# Fitting a minibinder to Acetobacter invasion associated locus B

The surface our binder covers on invasion associated locus B, from Acetobacter, is mostly beta strand, with hydrophobic side chains lying among charged and polar ones.

The target: MAVGVGPALAATGKPAAPATSQPQASPTTLTGTSGPWNYRCVFPGANVTTSPVLCVMEQSLAMQDAQKKTVPLGAVIFARAQVDNKTPLSGRPWRLTVETPLGLSLKTQPRVAADKGAPLTLVWQSCVSTGCLASADLTDDQVKYLRHAKQGHIMADKLAGGVLTINFDLLGADDGLKALDGWISPGTSH

The starting binder, 63 residues long: MDDDELIDEILEALDKSLKEEEKKSDYKPYKLKDDGLSIKLKPYIVSKLIMSALKFILRQFFR

This is the structural model for those sequences.
């Protein structure tokens, strides 16, 4: 039973053994991009075959002013995080969070729609110095609609009346979320 | 609390990661408009803006 010499490679005990008493490993981050999306998972230590503690996929939103300068507007963020030891990260819903400009009406909730689909209502959570945050946990059907859509729309009521609409790109979201799911469950494929 | 320490370590790792990606970005962010600048957009990051949101999001997950 001469199983190829490959197993001997697994014994590549690197002479970095003097570092076996190294300080405790810091969290490890894996990252990637898919179109306009940046995504990453944070792991509690160096072992990325374990479950990550947080996975996010985000898109920064901006406009150009009259001088063609980029002005930050906000962000769209998909996230999962572990809240206990019993529910694996893959079993938790994706939470959609948007960061909007300050100064919007908080009397009504903001909404997100994909292409010409029905709006998903978010709930305002807090305003911080960079903008206001609203979120909702997505159902599986809502995630499917977003993954197959081309353009997203954030809509929120203005203080003086009317609706602020911020468009964002949903292309590449499906690939980004697939990549995160691959990091969330790395050992399940057979 | 140990949860607060873990959250701070995660936030530090996120901040480092976002700042590194922001530096690598040749910043030309595009806002989608009817005129179609959406093809092959390069990712970009405004790390301060994203970190503000991630701080809030992460603390909602850890009670």
């Amino acid at each position: 039973m001469a199983v190829g010499v490959g197993p001997a490679l697994a014994a590549t005990g690197k002479p970095a053994a003097p570092a076996t008493s190294q300080p405790q490993a810091s969290p490890t981050t894996l990252t990637g991009t898919s179109g306009p999306w940046n995504y990453r998972c944070v792991f509690p230590g160096a072992n990325v075959t374990t479950s990550p503690v947080l996975c996010v996929m985000e898109q920064s939103l901006a406009m150009q002013d009259a001088q063609k300068k980029t002005v930050p507007l906000g962000a769209v963020i998909f996230a999962r995080a572990q809240v206990d030891n019993k529910t694996p990260l893959s079993g938790r819903p994706w939470r959609l969070t948007v960061e909007t400009p300050l100064g919007l009406s908080l009397k009504t909730q903001p909404r997100v729609a994909a292409d010409k689909g029905a709006p998903l209502t978010l709930v305002w959570q807090s305003c911080v110095s960079t903008g206001c945050l609203a979120s909702a946990d997505l159902t599986d059907d809502q995630v499917k609609y977003l993954r197959h859509a081309k353009q997203g729309h954030i809509m929120a009521d203005k203080l003086a009346g009317g609706v602020l609409t911020i468009n964002f790109d949903l292309l590449g979201a499906d690939d980004g979320l697939k990549a995160l799911d691959g990091w969330i469950s790395p050992g399940t494929s057979h | 609390m140990d949860d607060d320490e873990l959250i701070d370590e995660i936030l530090e790792a996120l901040d480092k990661s976002l700042k590194e990606e922001e530096k690598k970005s040749d910043y030309k962010p595009y806002k989608l408009k009817d005129d179609g600048l959406s093809i092959k957009l390069k990712p970009y990051i405004v790390s301060k803006l994203i970190m503000s949101a991630l701080k809030f999001i992460l603390r909602q997950f850890f009670r």

None of these binders has been made or tested, so every structure and binding effect is a prediction.

The binder has two helices joined by a long loop. Helix 1 rests on the target's Arg40, Val42 and Leu54, while helix 2 reaches from Ser60 and Thr130 to Ala81. Each mutant is built on the running best and compared with it.

## Y30N and D35P

This mutant is a better predicted binder and becomes the running best. Neither original loop residue holds a steady contact. Now, in a shifted pose, Asn30 hydrogen-bonds to the target's Gln59 and pairs backbones with Ser60 and Ala62, while Pro35 lies against Leu73, Leu164 and Ile166. The binder's Tyr27 also gains Asn38 and Glu58. Both substitutions plausibly help anchor the loop.

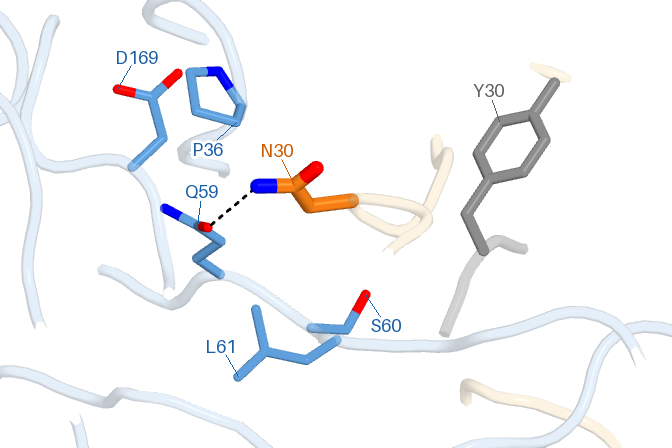
Y30N near Gln59, Ser60 and Leu61, old binder overlaid on the new pose, with the old side chain gray, the new orange and target residues blue. Dashes in these pictures mark polar contacts in a single prediction; only those that persist from model to model count as bonds in the text.

## K31D and L49F

The calculation strongly disfavors this pair. In the loop, Asp31 makes a salt bridge with the target's Lys68. In helix 2, Phe49 keeps leucine's contacts with Gly74, Glu99 and Thr130 and adds Pro72. But the pose moves, breaking the binder's Glu21 from Arg40 and Tyr27 from Asn38 and Glu58, losses that may outweigh the gains.

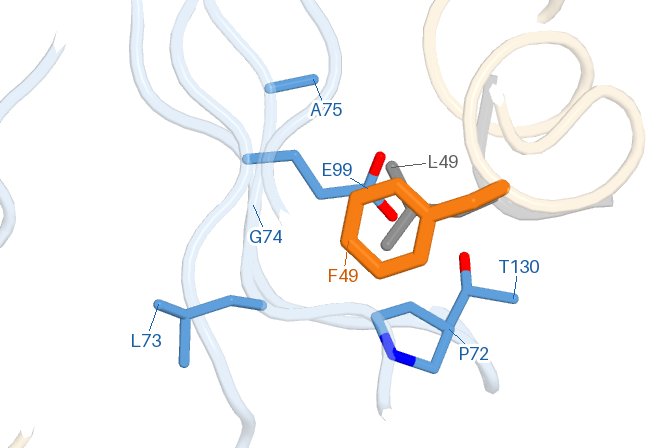
L49F among the target's Pro72, Gly74, Glu99 and Thr130.

## L32A and P35N

Together these are predicted to weaken binding. The loop's Leu32 sits against the target's Leu61 and Leu73 and pairs backbones with Ala62; alanine does neither. Asn35 likewise gives up proline's hydrophobic partners, so the loop loses two nonpolar footholds.

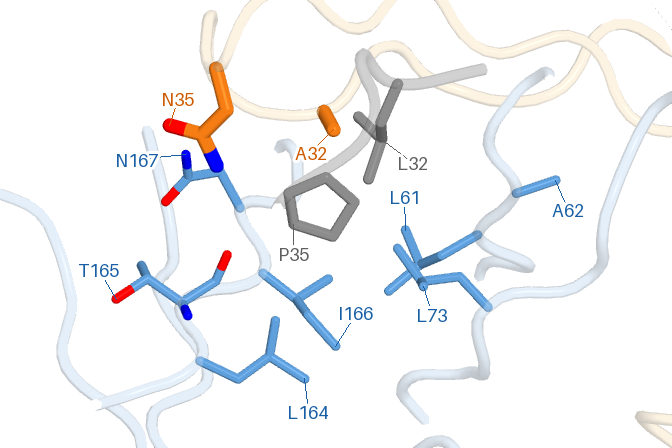
L32A and P35N near the target's Leu61, Leu73, Leu164 and Ile166.

## L32I and L49Y

We get a much poorer predicted binder. Tyr49 retains leucine's contacts and reaches the target's Pro72, but Ile32 holds nothing steadily. Isoleucine branches closer to the backbone than leucine and may fit badly, though either substitution could contribute.

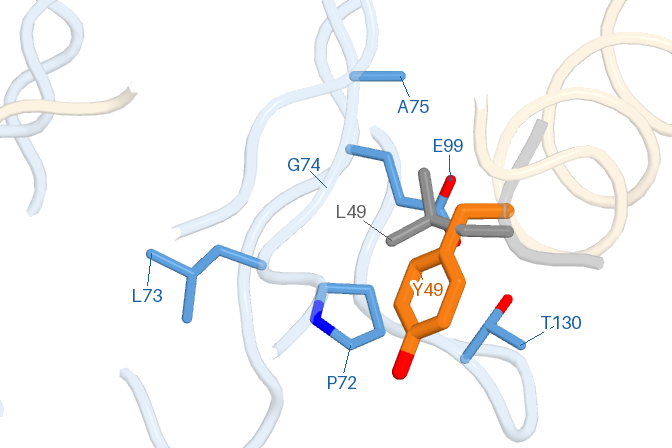
L49Y beside the target's Pro72, Gly74, Glu99 and Thr130.

## L49V and L58K

These are predicted to be very harmful. Valine shortens the side chain facing the target's Gly74, Glu99 and Thr130, and lysine puts a charge where the binder's Leu58 meets the target's Leu54. No reliable pose emerges, so we cannot trace new contacts.

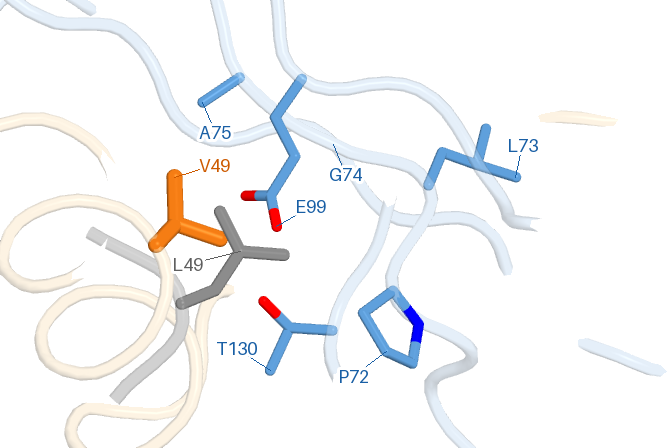
L49V with the target's Gly74, Glu99 and Thr130.

## L32A

On its own, L32A is disfavored by the calculation. Alanine only grazes the target's Met63, losing Leu61, Leu73 and the backbone bond to Ala62. Leucine's reach probably holds this stretch of loop in place.

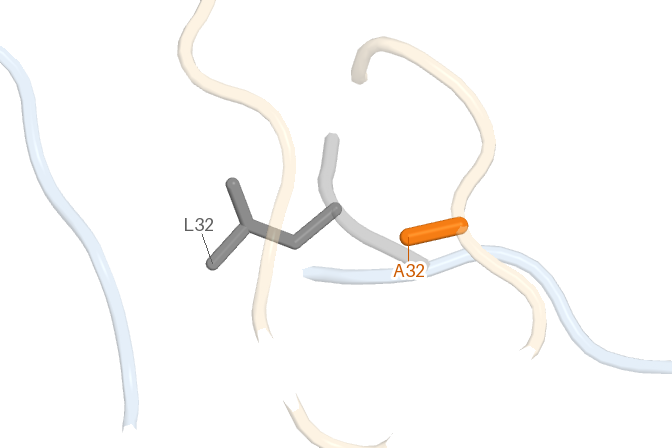
L32A, with the old binder overlaid on the new pose.

## I10G and F61W

Predicted binding weakens sharply. In helix 1, glycine nearly abandons isoleucine's contacts with the target's Val42, Val53 and Leu54, and may loosen the helix too. At the end of helix 2, tryptophan trades Ala79 and Val83 for Arg92. The binder's Asp3 also approaches the like-charged Asp84. We cannot divide the cost among these changes.

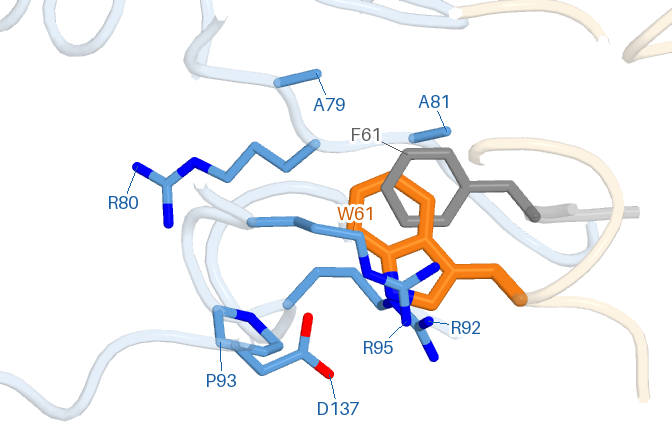
F61W near the target's Ala79, Ala81, Arg92 and Arg95.

## Y27V

This substitution is predicted to be harmful. The loop's tyrosine rests on the target's Asn38 and Glu58 and hydrogen-bonds to the latter. Valine, short and without a hydroxyl, touches Ser60 instead, and the binder's Leu32 loses Leu61 and Ala62.

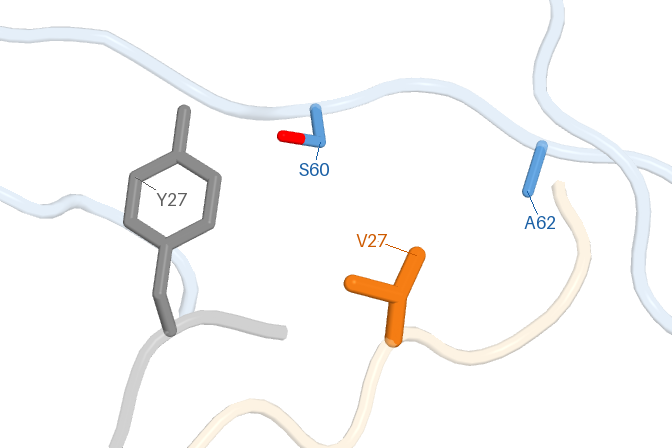
Y27V near the target's Ser60 and Ala62, old binder overlaid on the new pose.

## K31D

Alone, K31D makes a far poorer predicted binder. Lys31 only brushes the target and aspartate finds no steady partner, so direct contacts explain little. Again the pose shifts and the binder's Tyr27 leaves Asn38 and Glu58, suggesting an effect on loop arrangement. This substitution could account for the earlier result with L49F.

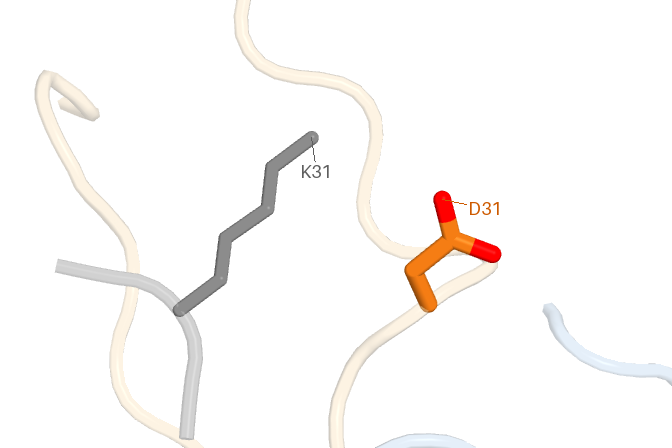
K31D, with the old binder overlaid on the new pose.

## L41N and L49R

The calculation disfavors this mutant. Arg49 forms a salt bridge with the target's Glu99 and a hydrogen bond to the Thr130 backbone. However, polar Asn41 loses leucine's contacts with Val71 and Pro101, and the binder's Tyr27 is dislodged as the pose shifts. The new bonds apparently do not compensate.

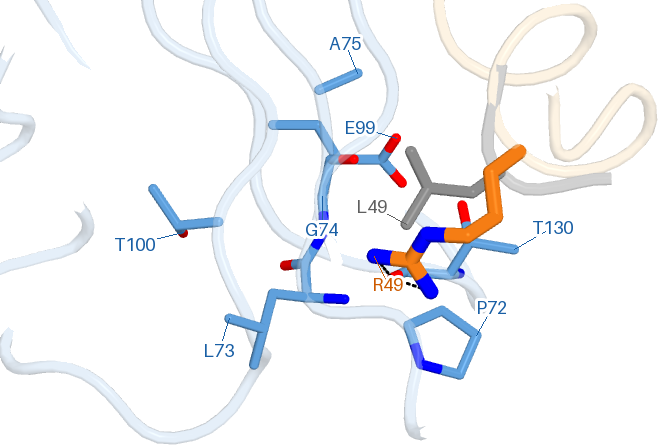
L49R near the target's Pro72, Glu99 and Thr130.

## E9K and L18M

These helix 1 substitutions are predicted to weaken binding. Position 9 skims the target's Pro27 with either charge. Met18 largely loses leucine's contact with Arg40, perhaps because it is more flexible, though neither change is tested alone.

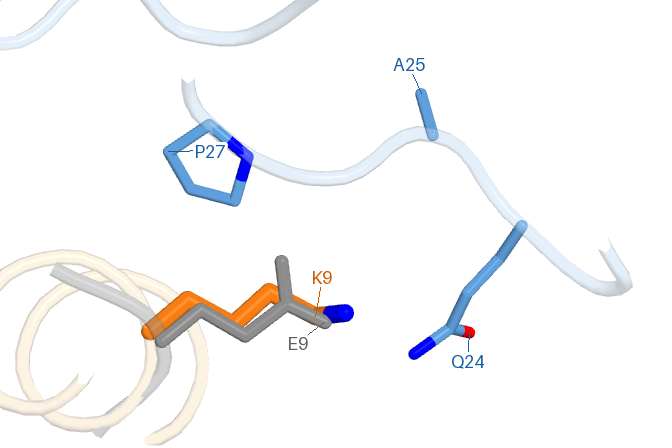
E9K beside the target's Gln24, Ala25 and Pro27.

## S52M

The result is a poorer predicted binder. In helix 2, serine hydrogen-bonds to the target's Thr130; methionine lacks the hydroxyl and leans on Val128 instead. The binder's Glu21 also loses its salt bridge to Arg40. A small polar residue seems to suit this spot.

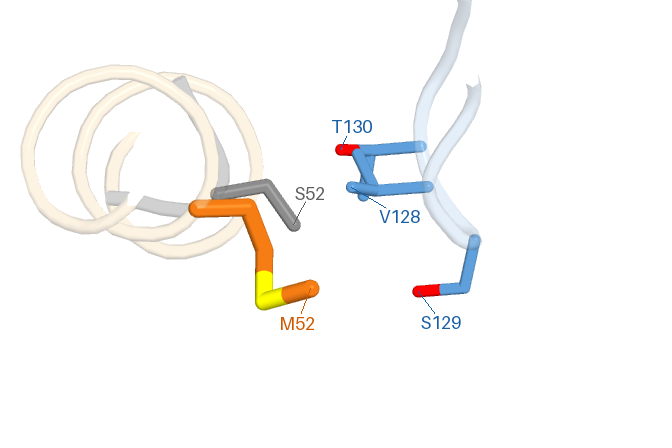
S52M near the target's Val128, Ser129 and Thr130.

## Y44W and A53D

This pair is heavily disfavored by the calculation. Tryptophan replaces a loop tyrosine that touches the target's Pro72 and hydrogen-bonds to the Thr130 backbone. Aspartate puts a negative charge near Ile77, Leu133 and the acidic Glu99. Either could be disruptive, but with no dependable pose, that remains inference.

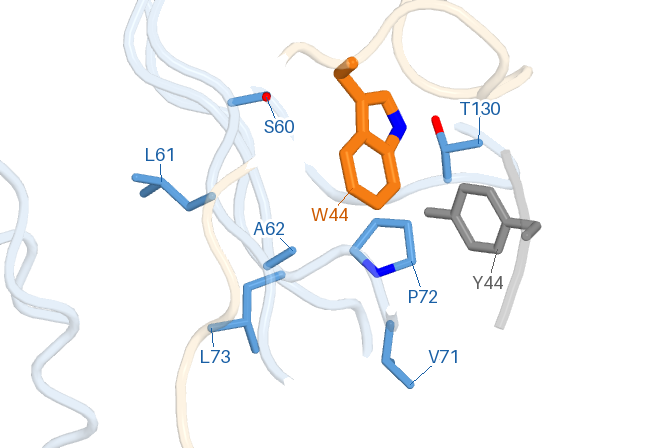
Y44W near the target's Pro72 and Thr130, mutant overlaid on the earlier pose.

## I50V and L54F

These helix 2 substitutions are predicted to strengthen binding, and we carry both forward. Val50 keeps the target's Glu58 but releases Ser60. Phe54 extends leucine's contact with Val56 to Glu58 and Ile77. The smaller residue may make room for the ring one turn away.

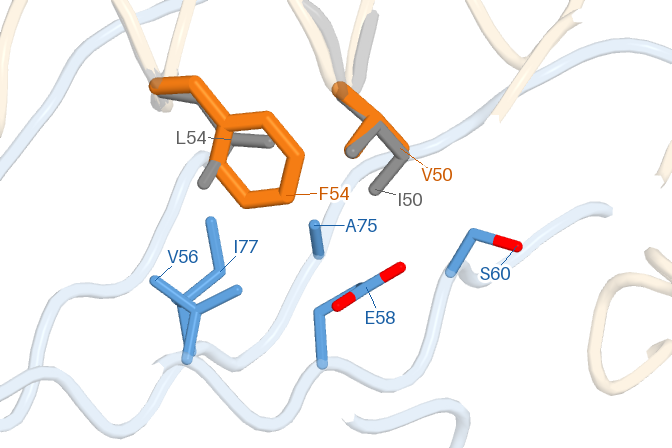
I50V and L54F over the target's Val56, Glu58, Ser60 and Ile77.

## Y27K

The calculation disfavors Y27K. Lysine might seem a natural partner for the target's Glu58, yet it touches only Asn38. The pose shifts, and the binder's Pro29 and Asn30 lose their hold on Ala62. As with valine, removing the ring and hydroxyl appears to unsettle the loop.

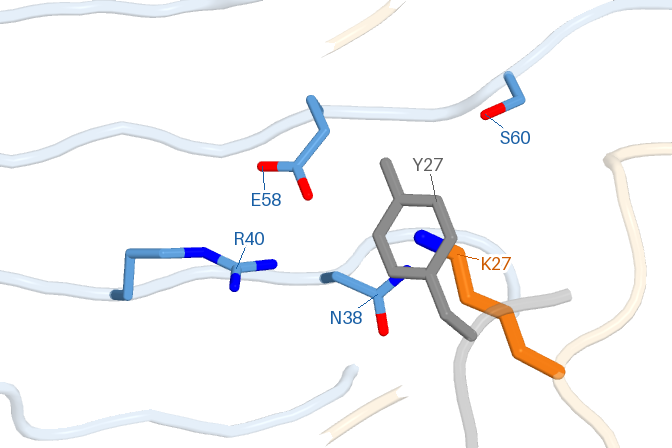
Y27K near the target's Asn38, Glu58 and Ser60.

## D26L

This loop substitution is predicted to be helpful, giving a new running best. Both aspartate and leucine make only glancing contact with the target's Asn38, while the binder's distant Lys48 gains Thr130. The contacts offer no clear explanation.

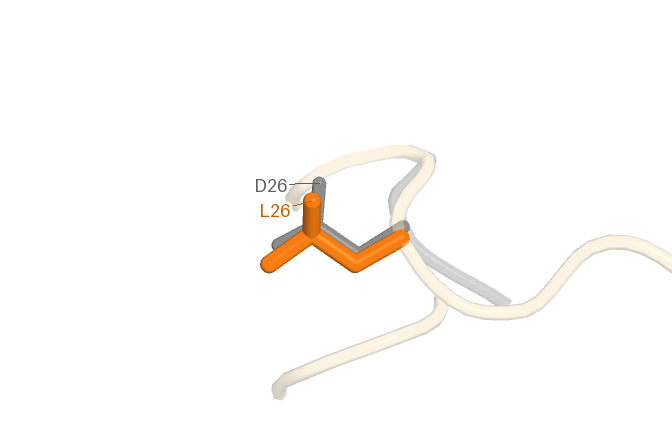
The binder's D26L substitution in close-up.

## K33E and L49F

The calculation favors this pair, and both are kept. Glu33 just brushes the target's Leu73, where lysine has no steady contact. Phe49 meets the same partners that leucine now does: Pro72, Gly74, Glu99 and Thr130. Elsewhere, the binder's Tyr44 gains a backbone bond with Thr70, and Ala53 settles against Glu99. Phenylalanine is evidently acceptable here, but we cannot credit it alone.

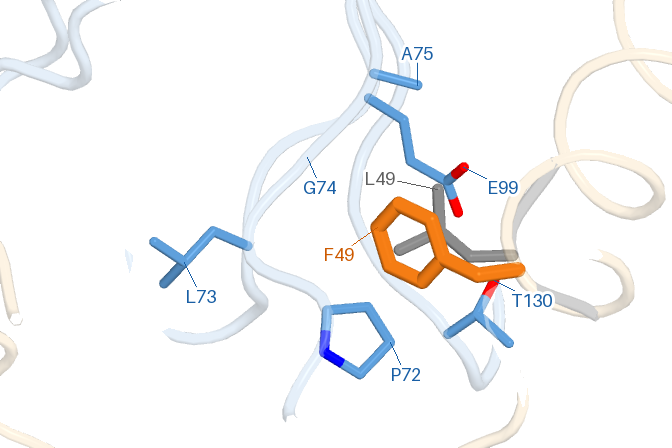
L49F against the target's Pro72, Gly74, Glu99 and Thr130.

## What this target wants

That last mutant is the overall best, a far better predicted binder than the start, with a confidently modelled interface. It carries D26L, Y30N, K33E, D35P, L49F, I50V and L54F.

The final binder: MDDDELIDEILEALDKSLKEEEKKSLYKPNKLEDPGLSIKLKPYIVSKFVMSAFKFILRQFFR

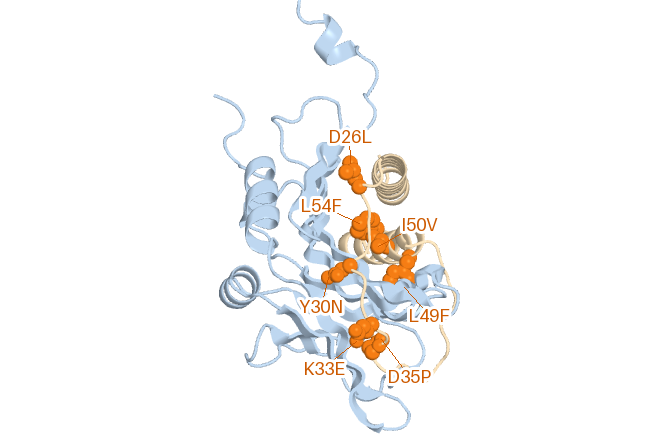
The final complex, target pale blue and binder pale orange, with side chains that differ from the start as orange spheres.

The predictions favor a loop that lies along the target's strands. The binder's Tyr27 offers a ring and hydroxyl to Glu58, and Asn30 and Leu32 pair backbones with Ser60 and Ala62. Nonpolar Leu32 and Pro35 cover the patch around the target's Leu73, while Leu41 covers Val71 and Pro101.

In the helices, they favor hydrophobic side chains: the binder's Ile10 on Val42 and Val53, Phe49 by Pro72, Phe54 with its smaller neighbor Val50 near Val56 and Ile77, Leu58 on Leu54, and Phe61 over Ala79 and Ala81. Polar partners complete the fit, with the binder's Ser52 bonding to Thr130 and Glu21 to Arg40.

The clearest things to avoid in the binder are valine or lysine at 27, aspartate at 31, alanine at 32 and methionine at 52. Glycine at 10 and charges at 53 or 58 are suspect, though seen only in pairs. Throughout, a new salt bridge does not rescue predicted binding when the loop loses its grip.